Nanobody replacements against a Bacteroidales protein

A glutamate on one strand of the target meets side chains from all three CDRs of the starting nanobody. It lies on an acidic face of a Bacteroidales protein, the large polyvalent protein associated domain-containing protein, of which this sequence may be a single domain. All structures and binding effects here come from computation, not measurement.

Target: MSRKRYNYIHRLVEKITTSPSNNMEFCYYGHLVSLQSGTTDYVDVTVYNTADRYSGETAGFNFDYCTKELDIGYTESDRLFDVIVQAFQRIYGKRNVSVIIEEEENFD

Starting nanobody: DVQLQASGGGSVQAGGSLRLSCVASQNLNSFLSIGWYRQVPGSQRERVALIKDGIAYYAGSVEGRFTISRDNAKNSIYLQMNNLKPEDSAVYYCRAASSIAYWGQGTQVTVSS

Modelled complex:
Amino acid sequence: MSRKRYNYIHRLVEKITTSPSNNMEFCYYGHLVSLQSGTTDYVDVTVYNTADRYSGETAGFNFDYCTKELDIGYTESDRLFDVIVQAFQRIYGKRNVSVIIEEEENFD
Amino acid sequence: DVQLQASGGGSVQAGGSLRLSCVASQNLNSFLSIGWYRQVPGSQRERVALIKDGIAYYAGSVEGRFTISRDNAKNSIYLQMNNLKPEDSAVYYCRAASSIAYWGQGTQVTVSS
């Protein structure tokens, strides 16, 4: 991974937040993206390494539009974690986004 | 390390009521948000109710029927569920979050028509 470009993440987050989505999948800058939500109050996002579902996940996160909580379950790198956080903070304000890390072990 | 112990689930007929309880191993004021989620097998976990900054938030499907509350002296989070419907049947999980989210083990709610 000599070069990782996450510029598409900012555009993806803008796309998601300006048009709250139902359950859907689409390709975005060569990445399969899955959005899953039972309502428009929040969105569960999975970003895959390529357009192929079997390529593995590069990120998994949830954003709650009511509470402004950004729950990050997985990112492939610390840089990607930071880019996702910055993308939401740019839209909603740094002080207004609560960044939370999901701790899988609590589910037994 | 934070532990959450959920209880109060059970079987009830439609129109009935249940009260869920969740006891945290530390002071509730240490969390940014506290709440309840539910999950039906094969579906994603759904937010039901949440308290953040003193404001309660509810899923549209439960608003007016469910009430979230807390008792800081008992480190306890409650969900009062009234006028229950079969579609409320799920495993209910309490959650408490700051920089890390912690989850209880869940309690089953089954509503018969």

Numbering is sequential along each chain, with no antibody scheme. Residues belong to the binder unless marked as the target's. Each mutant is made from the baseline, the best design so far, and compared with it.

1. Q: Ser33 in CDR1 hydrogen-bonds to target Glu69, and Ile100 in CDR3 rests against target Glu103. True or false: Ser33Asn + Ile100Trp strengthens predicted binding. A: False; predicted binding gets much weaker. The mutant has no reliable pose. Either larger side chain might crowd the interface, but their effects cannot be separated.

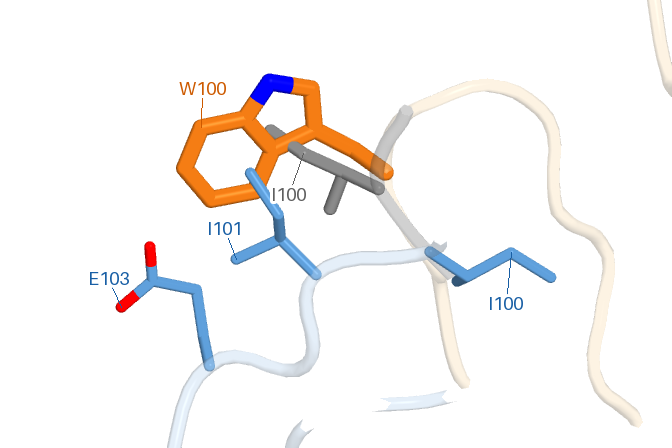
Ile100Trp near target Ile100, Ile101 and Glu103, with the old side chain gray, the new one orange and target residues blue. Throughout, dashed lines are the polar contacts of just the one model drawn; a bond that most other predictions lack is treated as absent in the text.

2. Q: Arg95 in CDR3 forms salt bridges with target Glu69, Asp71 and Glu102. Does Arg95Tyr raise, lower or preserve predicted binding? A: It lowers it sharply, leaving the binder's placement uncertain. A neutral ring probably cannot stand in for a positive charge among clustered carboxylates.

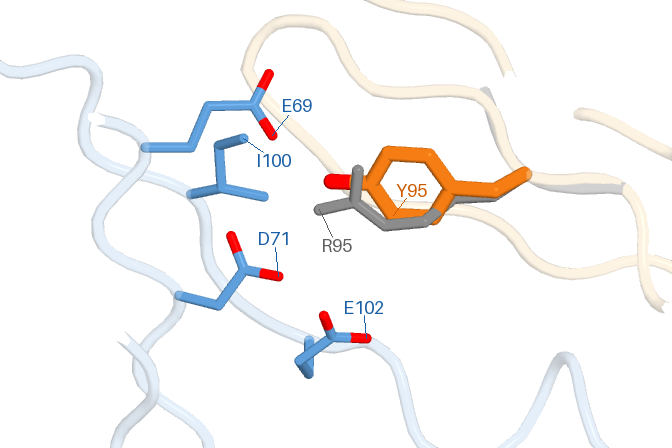
Arg95Tyr overlaid on the baseline pose, with target Glu69, Asp71 and Glu102.

3. Q: Ser33 bonds to target Glu69, which Arg95 also engages along with target Asp71 and Glu102. After Ser33Gln + Arg95Phe, is the binder expected to bind more or less avidly? A: Far less avidly, it seems, and no dependable pose emerges. Losing the arginine could be enough, as in mutant 2, so little can be said about glutamine.

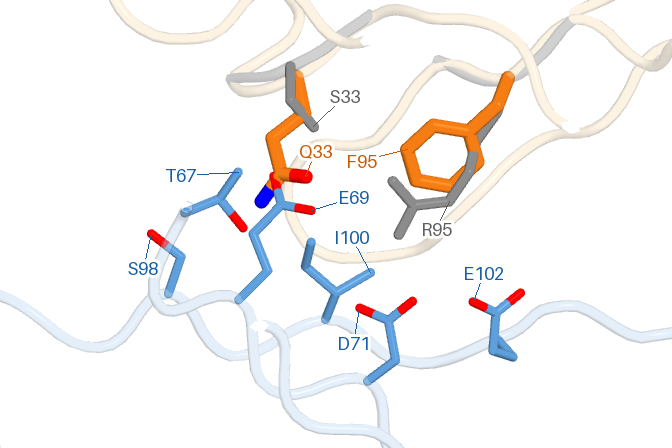
Ser33Gln + Arg95Phe overlaid on the baseline pose, with target Glu69, Asp71 and Glu102.

4. Q: Ser99 in CDR3 makes a backbone-to-backbone hydrogen bond with target Ile101. Is Ser99Tyr a predicted improvement over the baseline? A: No, it is on par, and the baseline stays. Tyrosine keeps the same bond, which suggests that the main chain does the work here.

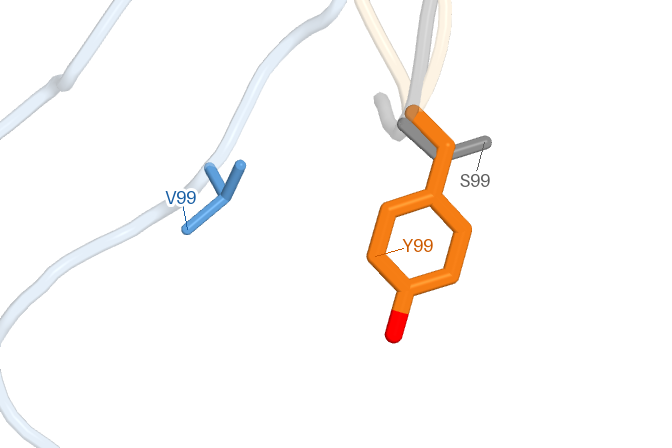
Ser99Tyr beside target Val99.

5. Q: Ala59 in CDR2 has no steady target contact, and Ser98 in CDR3 only grazes target Val99 and Ile100. True or false: Ala59Tyr + Ser98Ala strengthens predicted binding. A: True, predicted binding improves greatly, and this becomes the baseline. Tyr59 packs against target Asp41, Tyr42 and Asp64 and hydrogen-bonds to that Asp64, while Ala98 remains marginal. Framework Arg47 gains a hydrogen bond to target Asn62 but gives up its salt bridge with target Asp41. Leu50 loses its packing against target Thr67, and Asp1 no longer lies near the like charge of target Glu103. The new contacts point toward tyrosine as the cause, though neither replacement is made alone.

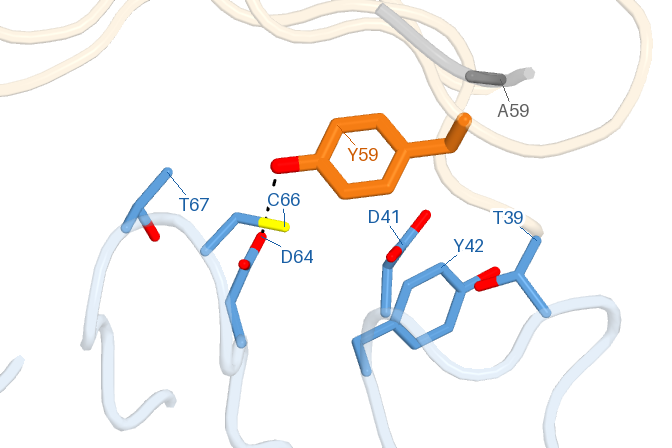
Ala59Tyr with target Asp41, Tyr42 and Asp64.

6. Q: Lys52 in CDR2 packs against target Thr67 and Glu69 and hydrogen-bonds to target Ser98 and the Thr67 backbone. Tyr59 bonds to target Asp64. Does Lys52Asn + Tyr59Phe raise, lower or preserve predicted binding? A: It lowers it substantially, with no trustworthy pose. Asparagine has less reach than lysine, and phenylalanine lacks the hydroxyl; either could be responsible.

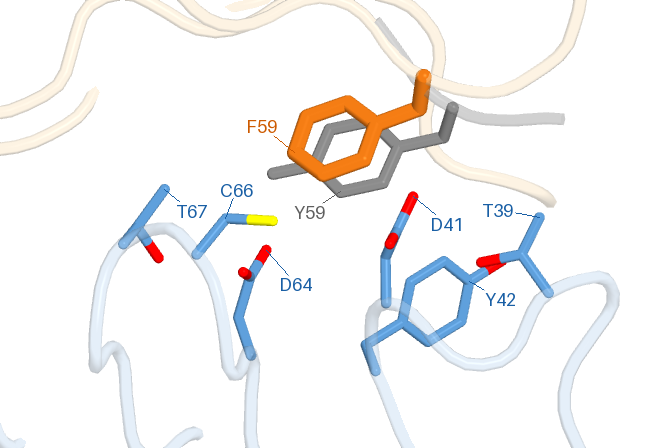
Tyr59Phe with target Asp41, Tyr42 and Asp64.

7. Q: Tyr59 lies against target Asp41, Tyr42 and Asp64. After Tyr59Lys, is the binder expected to bind more or less avidly? A: Much less avidly, it seems. Lysine finds no lasting contact, and Arg47 loses its bond to target Asn62. Despite the nearby aspartates, a flexible cation appears to be a poor substitute for the ring and its hydroxyl.

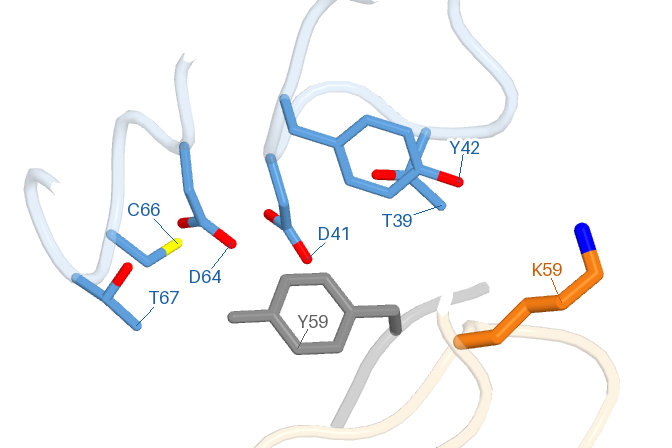
Tyr59Lys with target Asp41, Tyr42 and Asp64.

8. Q: Tyr59 supplies both ring packing and a hydrogen bond to target Asp64. Is Tyr59Leu a predicted improvement over the baseline? A: No, it is a large step backward. Leucine merely brushes target Thr39. Leu50 regains target Thr67, but the bond from Arg47 to target Asn62 again disappears. Together with mutant 7, this suggests that tyrosine's shape and hydrogen bonding matter more than charge or hydrophobicity alone.

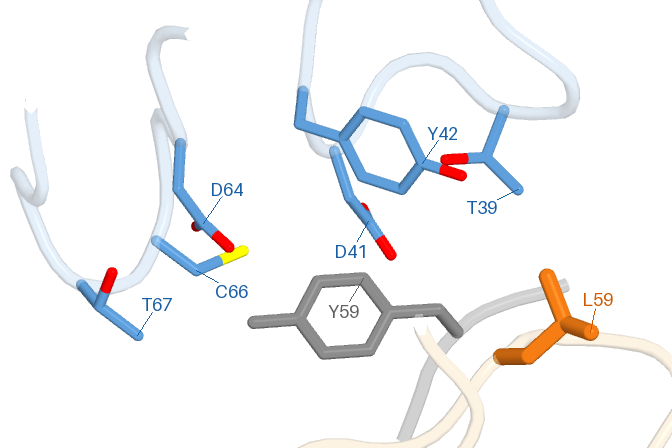
Tyr59Leu with target Thr39, Asp41, Tyr42 and Asp64.

9. Q: Tyr58 in CDR2 makes no steady target contact, and Ser99 pairs with the backbone of target Ile101. True or false: Tyr58Phe + Ser99Thr strengthens predicted binding. A: False; predicted binding is essentially unchanged, and neither replacement is kept. Phe58 stays off the target and Thr99 retains the backbone bond, so the interface has little apparent reason to change.

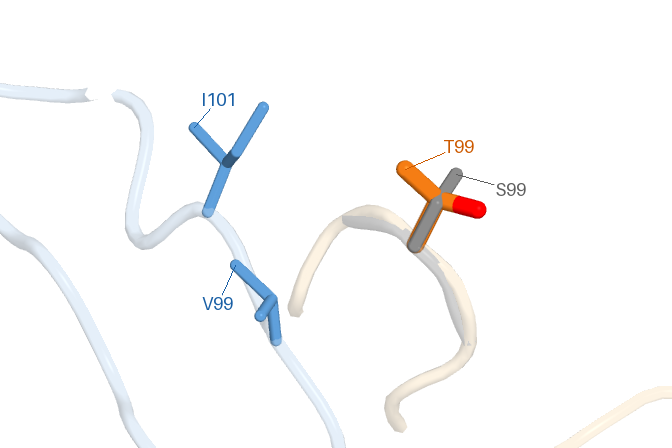
Ser99Thr with target Val99 and Ile101.

10. Q: Ser99 holds target Ile101 through its main chain. Does Ser99Thr alone raise, lower or preserve predicted binding? A: It preserves it, and the baseline stays. The backbone bond survives with threonine as it does with tyrosine, so this position seems tolerant of different side chains.

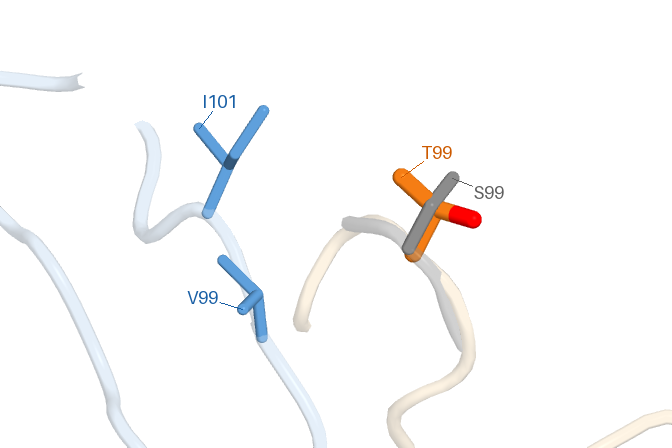
Ser99Thr alone, with target Val99 and Ile101.

11. Q: Tyr102 in CDR3 touches target Glu103 in the starting design but has no steady contact in the baseline. After Tyr102Asp, is the binder expected to bind more or less avidly? A: Far less avidly, it seems. Aspartate makes no steady contact either, yet the pose shifts. Arg95 loses target Asp71 and Glu102, and Ser99 loses target Ile101. New contacts from Ser33 to target Glu69, Arg47 to target Asp64 and Tyr59 to target Cys66 do not compensate. The cause may be indirect: tyrosine could support CDR3, or the acidic target could repel the added charge.

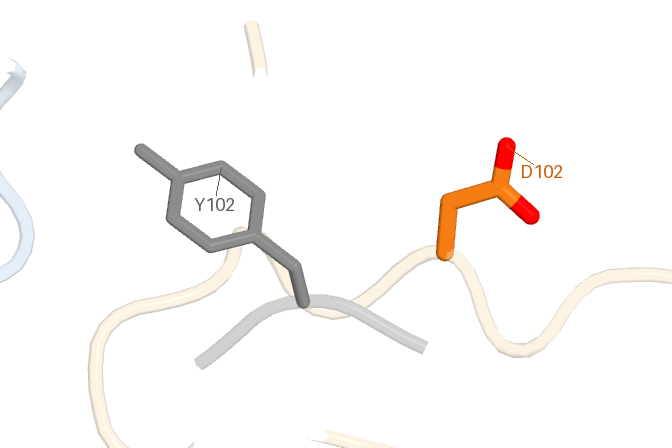
Tyr102Asp, with the baseline binder overlaid on the mutant's pose and no target residue near enough to draw.

12. Q: Ser33 bonds to target Glu69, and in this baseline Arg95 pairs with target Asp71 and Glu102. Is Ser33Asp + Arg95Tyr a predicted improvement? A: No, it is a major step backward, without a convincing pose. The pair removes a positive charge and adds a negative one beside the target's acids. Both look unfavorable, but only Arg95Tyr has been tried alone.

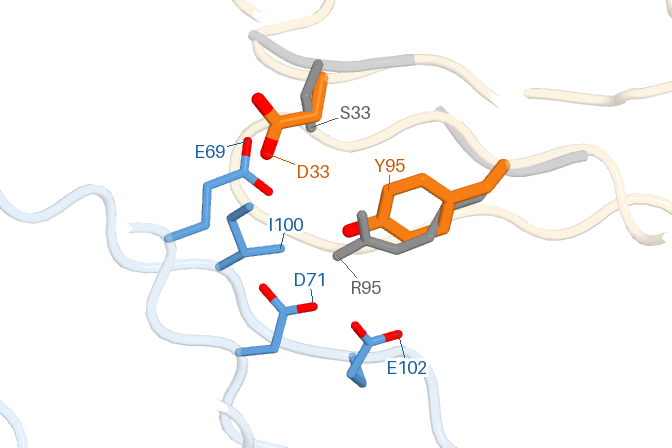
Ser33Asp + Arg95Tyr overlaid on the baseline pose, with target Glu69, Asp71 and Glu102.

13. Q: Lys52 lies against target Thr67 and Glu69, bonding to target Ser98 and the Thr67 backbone. True or false: Lys52His strengthens predicted binding. A: True, predicted binding improves, and this becomes the baseline. Histidine keeps the packing and trades lysine's hydrogen bonds for one to target Glu69. Its compact, less flexible ring may fit this spot better while still donating a hydrogen bond.

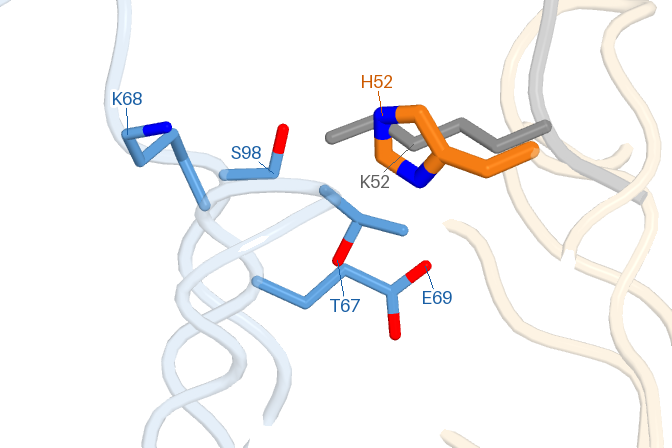
Lys52His with target Thr67, Glu69 and Ser98.

14. Q: In CDR3, Ala97 packs against target Ile100, and Ala98 skims target Val99 and Ile100. Does Ala97Trp + Ala98Val raise, lower or preserve predicted binding? A: It lowers it steeply, and the binder cannot be placed reliably. There may be little room where CDR3 runs along the target strand, though the blame cannot be assigned to either replacement.

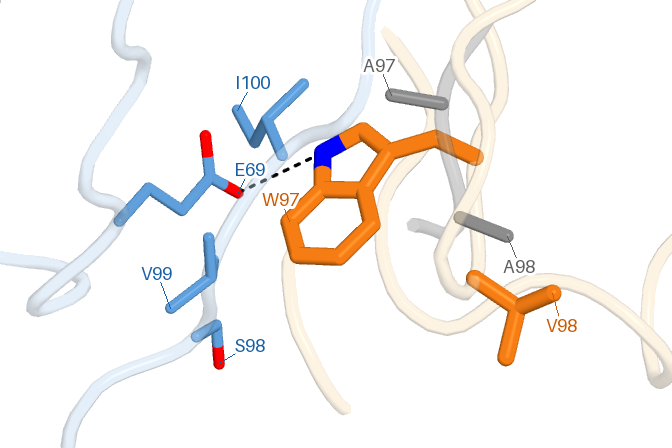
Ala97Trp + Ala98Val with target Glu69, Ser98, Val99 and Ile100.

15. Q: Ala101 in CDR3 shares a backbone hydrogen bond with target Ile101. After Ala101Leu, is the binder expected to bind more or less avidly? A: Much less avidly, it seems. Leucine packs against target Ile100 and Glu102, while Leu32 reaches target Ile100 and the binder's Ile100 reaches target Ile101. However, the backbone bond goes, Arg95 and Trp103 both lose target Glu102, and Arg47 loses a salt bridge with target Asp71. The added bulk probably pries these polar partners apart.

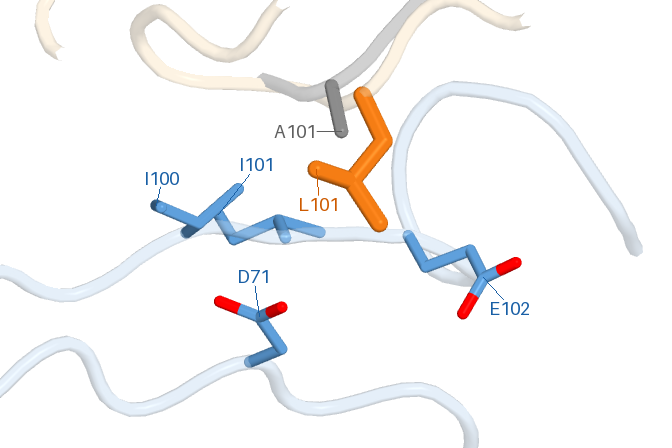
Ala101Leu with target Asp71, Ile100, Ile101 and Glu102.

16. Q: Arg95 bridges target Glu69, Asp71 and Glu102, and Ile100 leans on target Glu103. Is Arg95Ser + Ile100Arg a predicted improvement over the baseline? A: No, it is a big step backward, with the pose left in doubt. Net charge is conserved, which suggests that the arginine's location matters, although Arg100 might also do harm of its own.

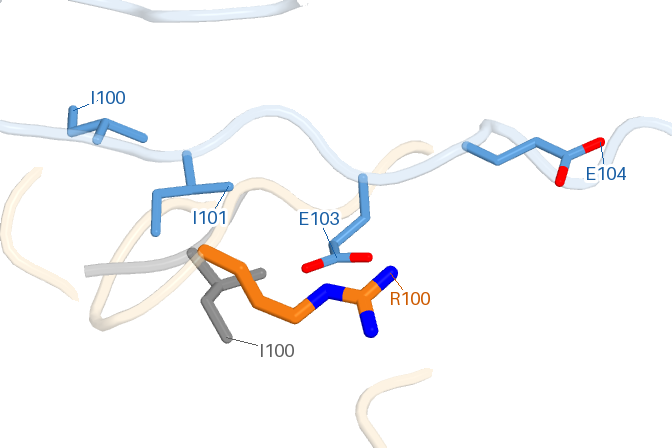
Ile100Arg overlaid on the baseline pose, with target Ile101, Glu103 and Glu104.

17. Q: Leu50 in CDR2 lightly touches target Asp64, Thr67 and Glu69, and Ile100 packs against target Glu103. True or false: Leu50Tyr + Ile100Val strengthens predicted binding. A: False; predicted binding gets far weaker. Tyr50 only grazes target Glu69, and Val100 still meets target Glu103. These small contact changes do not explain so large a drop.

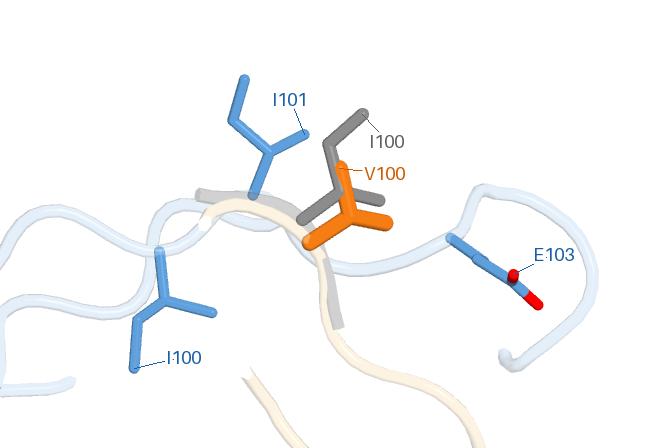
Ile100Val with target Ile100, Ile101 and Glu103.

18. Q: Ser33 bonds to target Glu69, and Tyr57 in CDR2 covers target Cys66 and Thr67. Does Ser33Asp + Tyr57Glu raise, lower or preserve predicted binding? A: It lowers it severely, and no pose is credible. Adding carboxylates opposite an acidic surface likely brings repulsion, and the ring's packing is removed too. The separate costs are unknown.

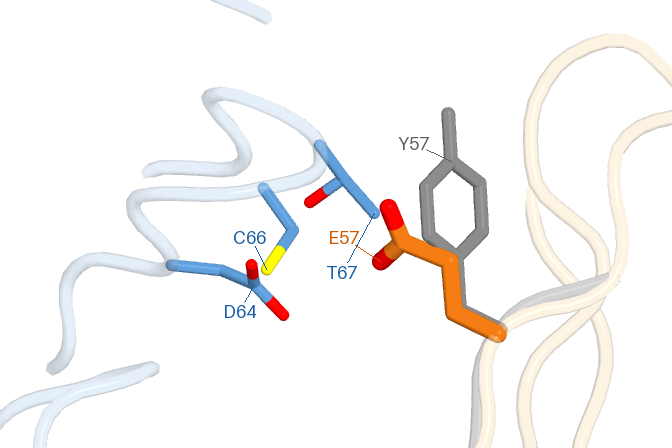
Tyr57Glu overlaid on the baseline pose, with target Asp64, Cys66 and Thr67.

19. Q: Asn29 in CDR1 has no steady target contact. After Asn29Asp, is the binder expected to bind more or less avidly? A: Apparently neither; predicted binding looks unchanged, and the baseline stays. Asp29 also remains off the target, which may explain why its charge is tolerated. Asp1 returns to the vicinity of target Glu103 without evident cost.

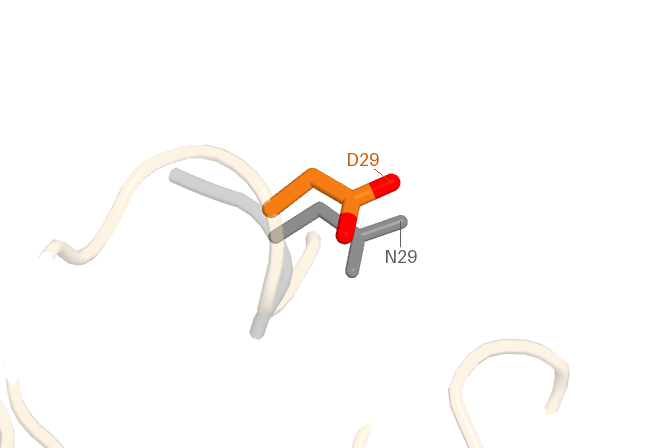
Asn29Asp, with no target residue near enough to draw.

The best design is mutant 13, carrying Lys52His + Ala59Tyr + Ser98Ala. It is predicted to bind far better than the starting nanobody, and its modelled interface is a confident one.

Final nanobody: DVQLQASGGGSVQAGGSLRLSCVASQNLNSFLSIGWYRQVPGSQRERVALIHDGIAYYYGSVEGRFTISRDNAKNSIYLQMNNLKPEDSAVYYCRAAASIAYWGQGTQVTVSS

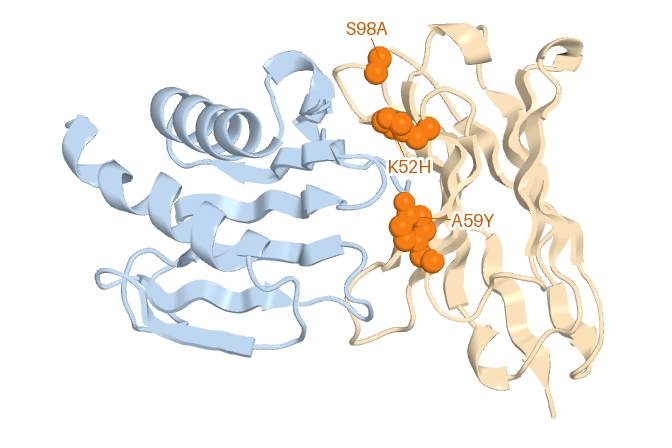
The final complex, with the target pale blue, the binder pale orange and side chains that differ from the start as orange spheres.

The predictions favor a binder that meets this target's acids with well-placed cations and hydrogen-bond donors. Arg95 pairs with target Glu69, Asp71 and Glu102, and every mutant lacking it fares far worse. Position 59 favors tyrosine against target Asp41, Tyr42 and Asp64, and position 52 prefers histidine to lysine beside target Glu69.

Around these, the best model has Arg47 pairing with target Asp64 and Asp71, Trp103 bonding to target Glu102, Ser33 to target Glu69, and Tyr57 covering target Cys66 and Thr67, although none is tested singly. CDR3 grips target Ile101 through the backbones of positions 99 and 101. The former accepts serine, threonine or tyrosine, while the latter favors small alanine over leucine.

The predictions argue against removing Arg95 or Tyr59, enlarging Ala101, or putting aspartate at position 102. With less certainty, since the evidence comes from paired replacements, they also discourage added bulk at positions 97 and 98 and acidic side chains at 33 and 57.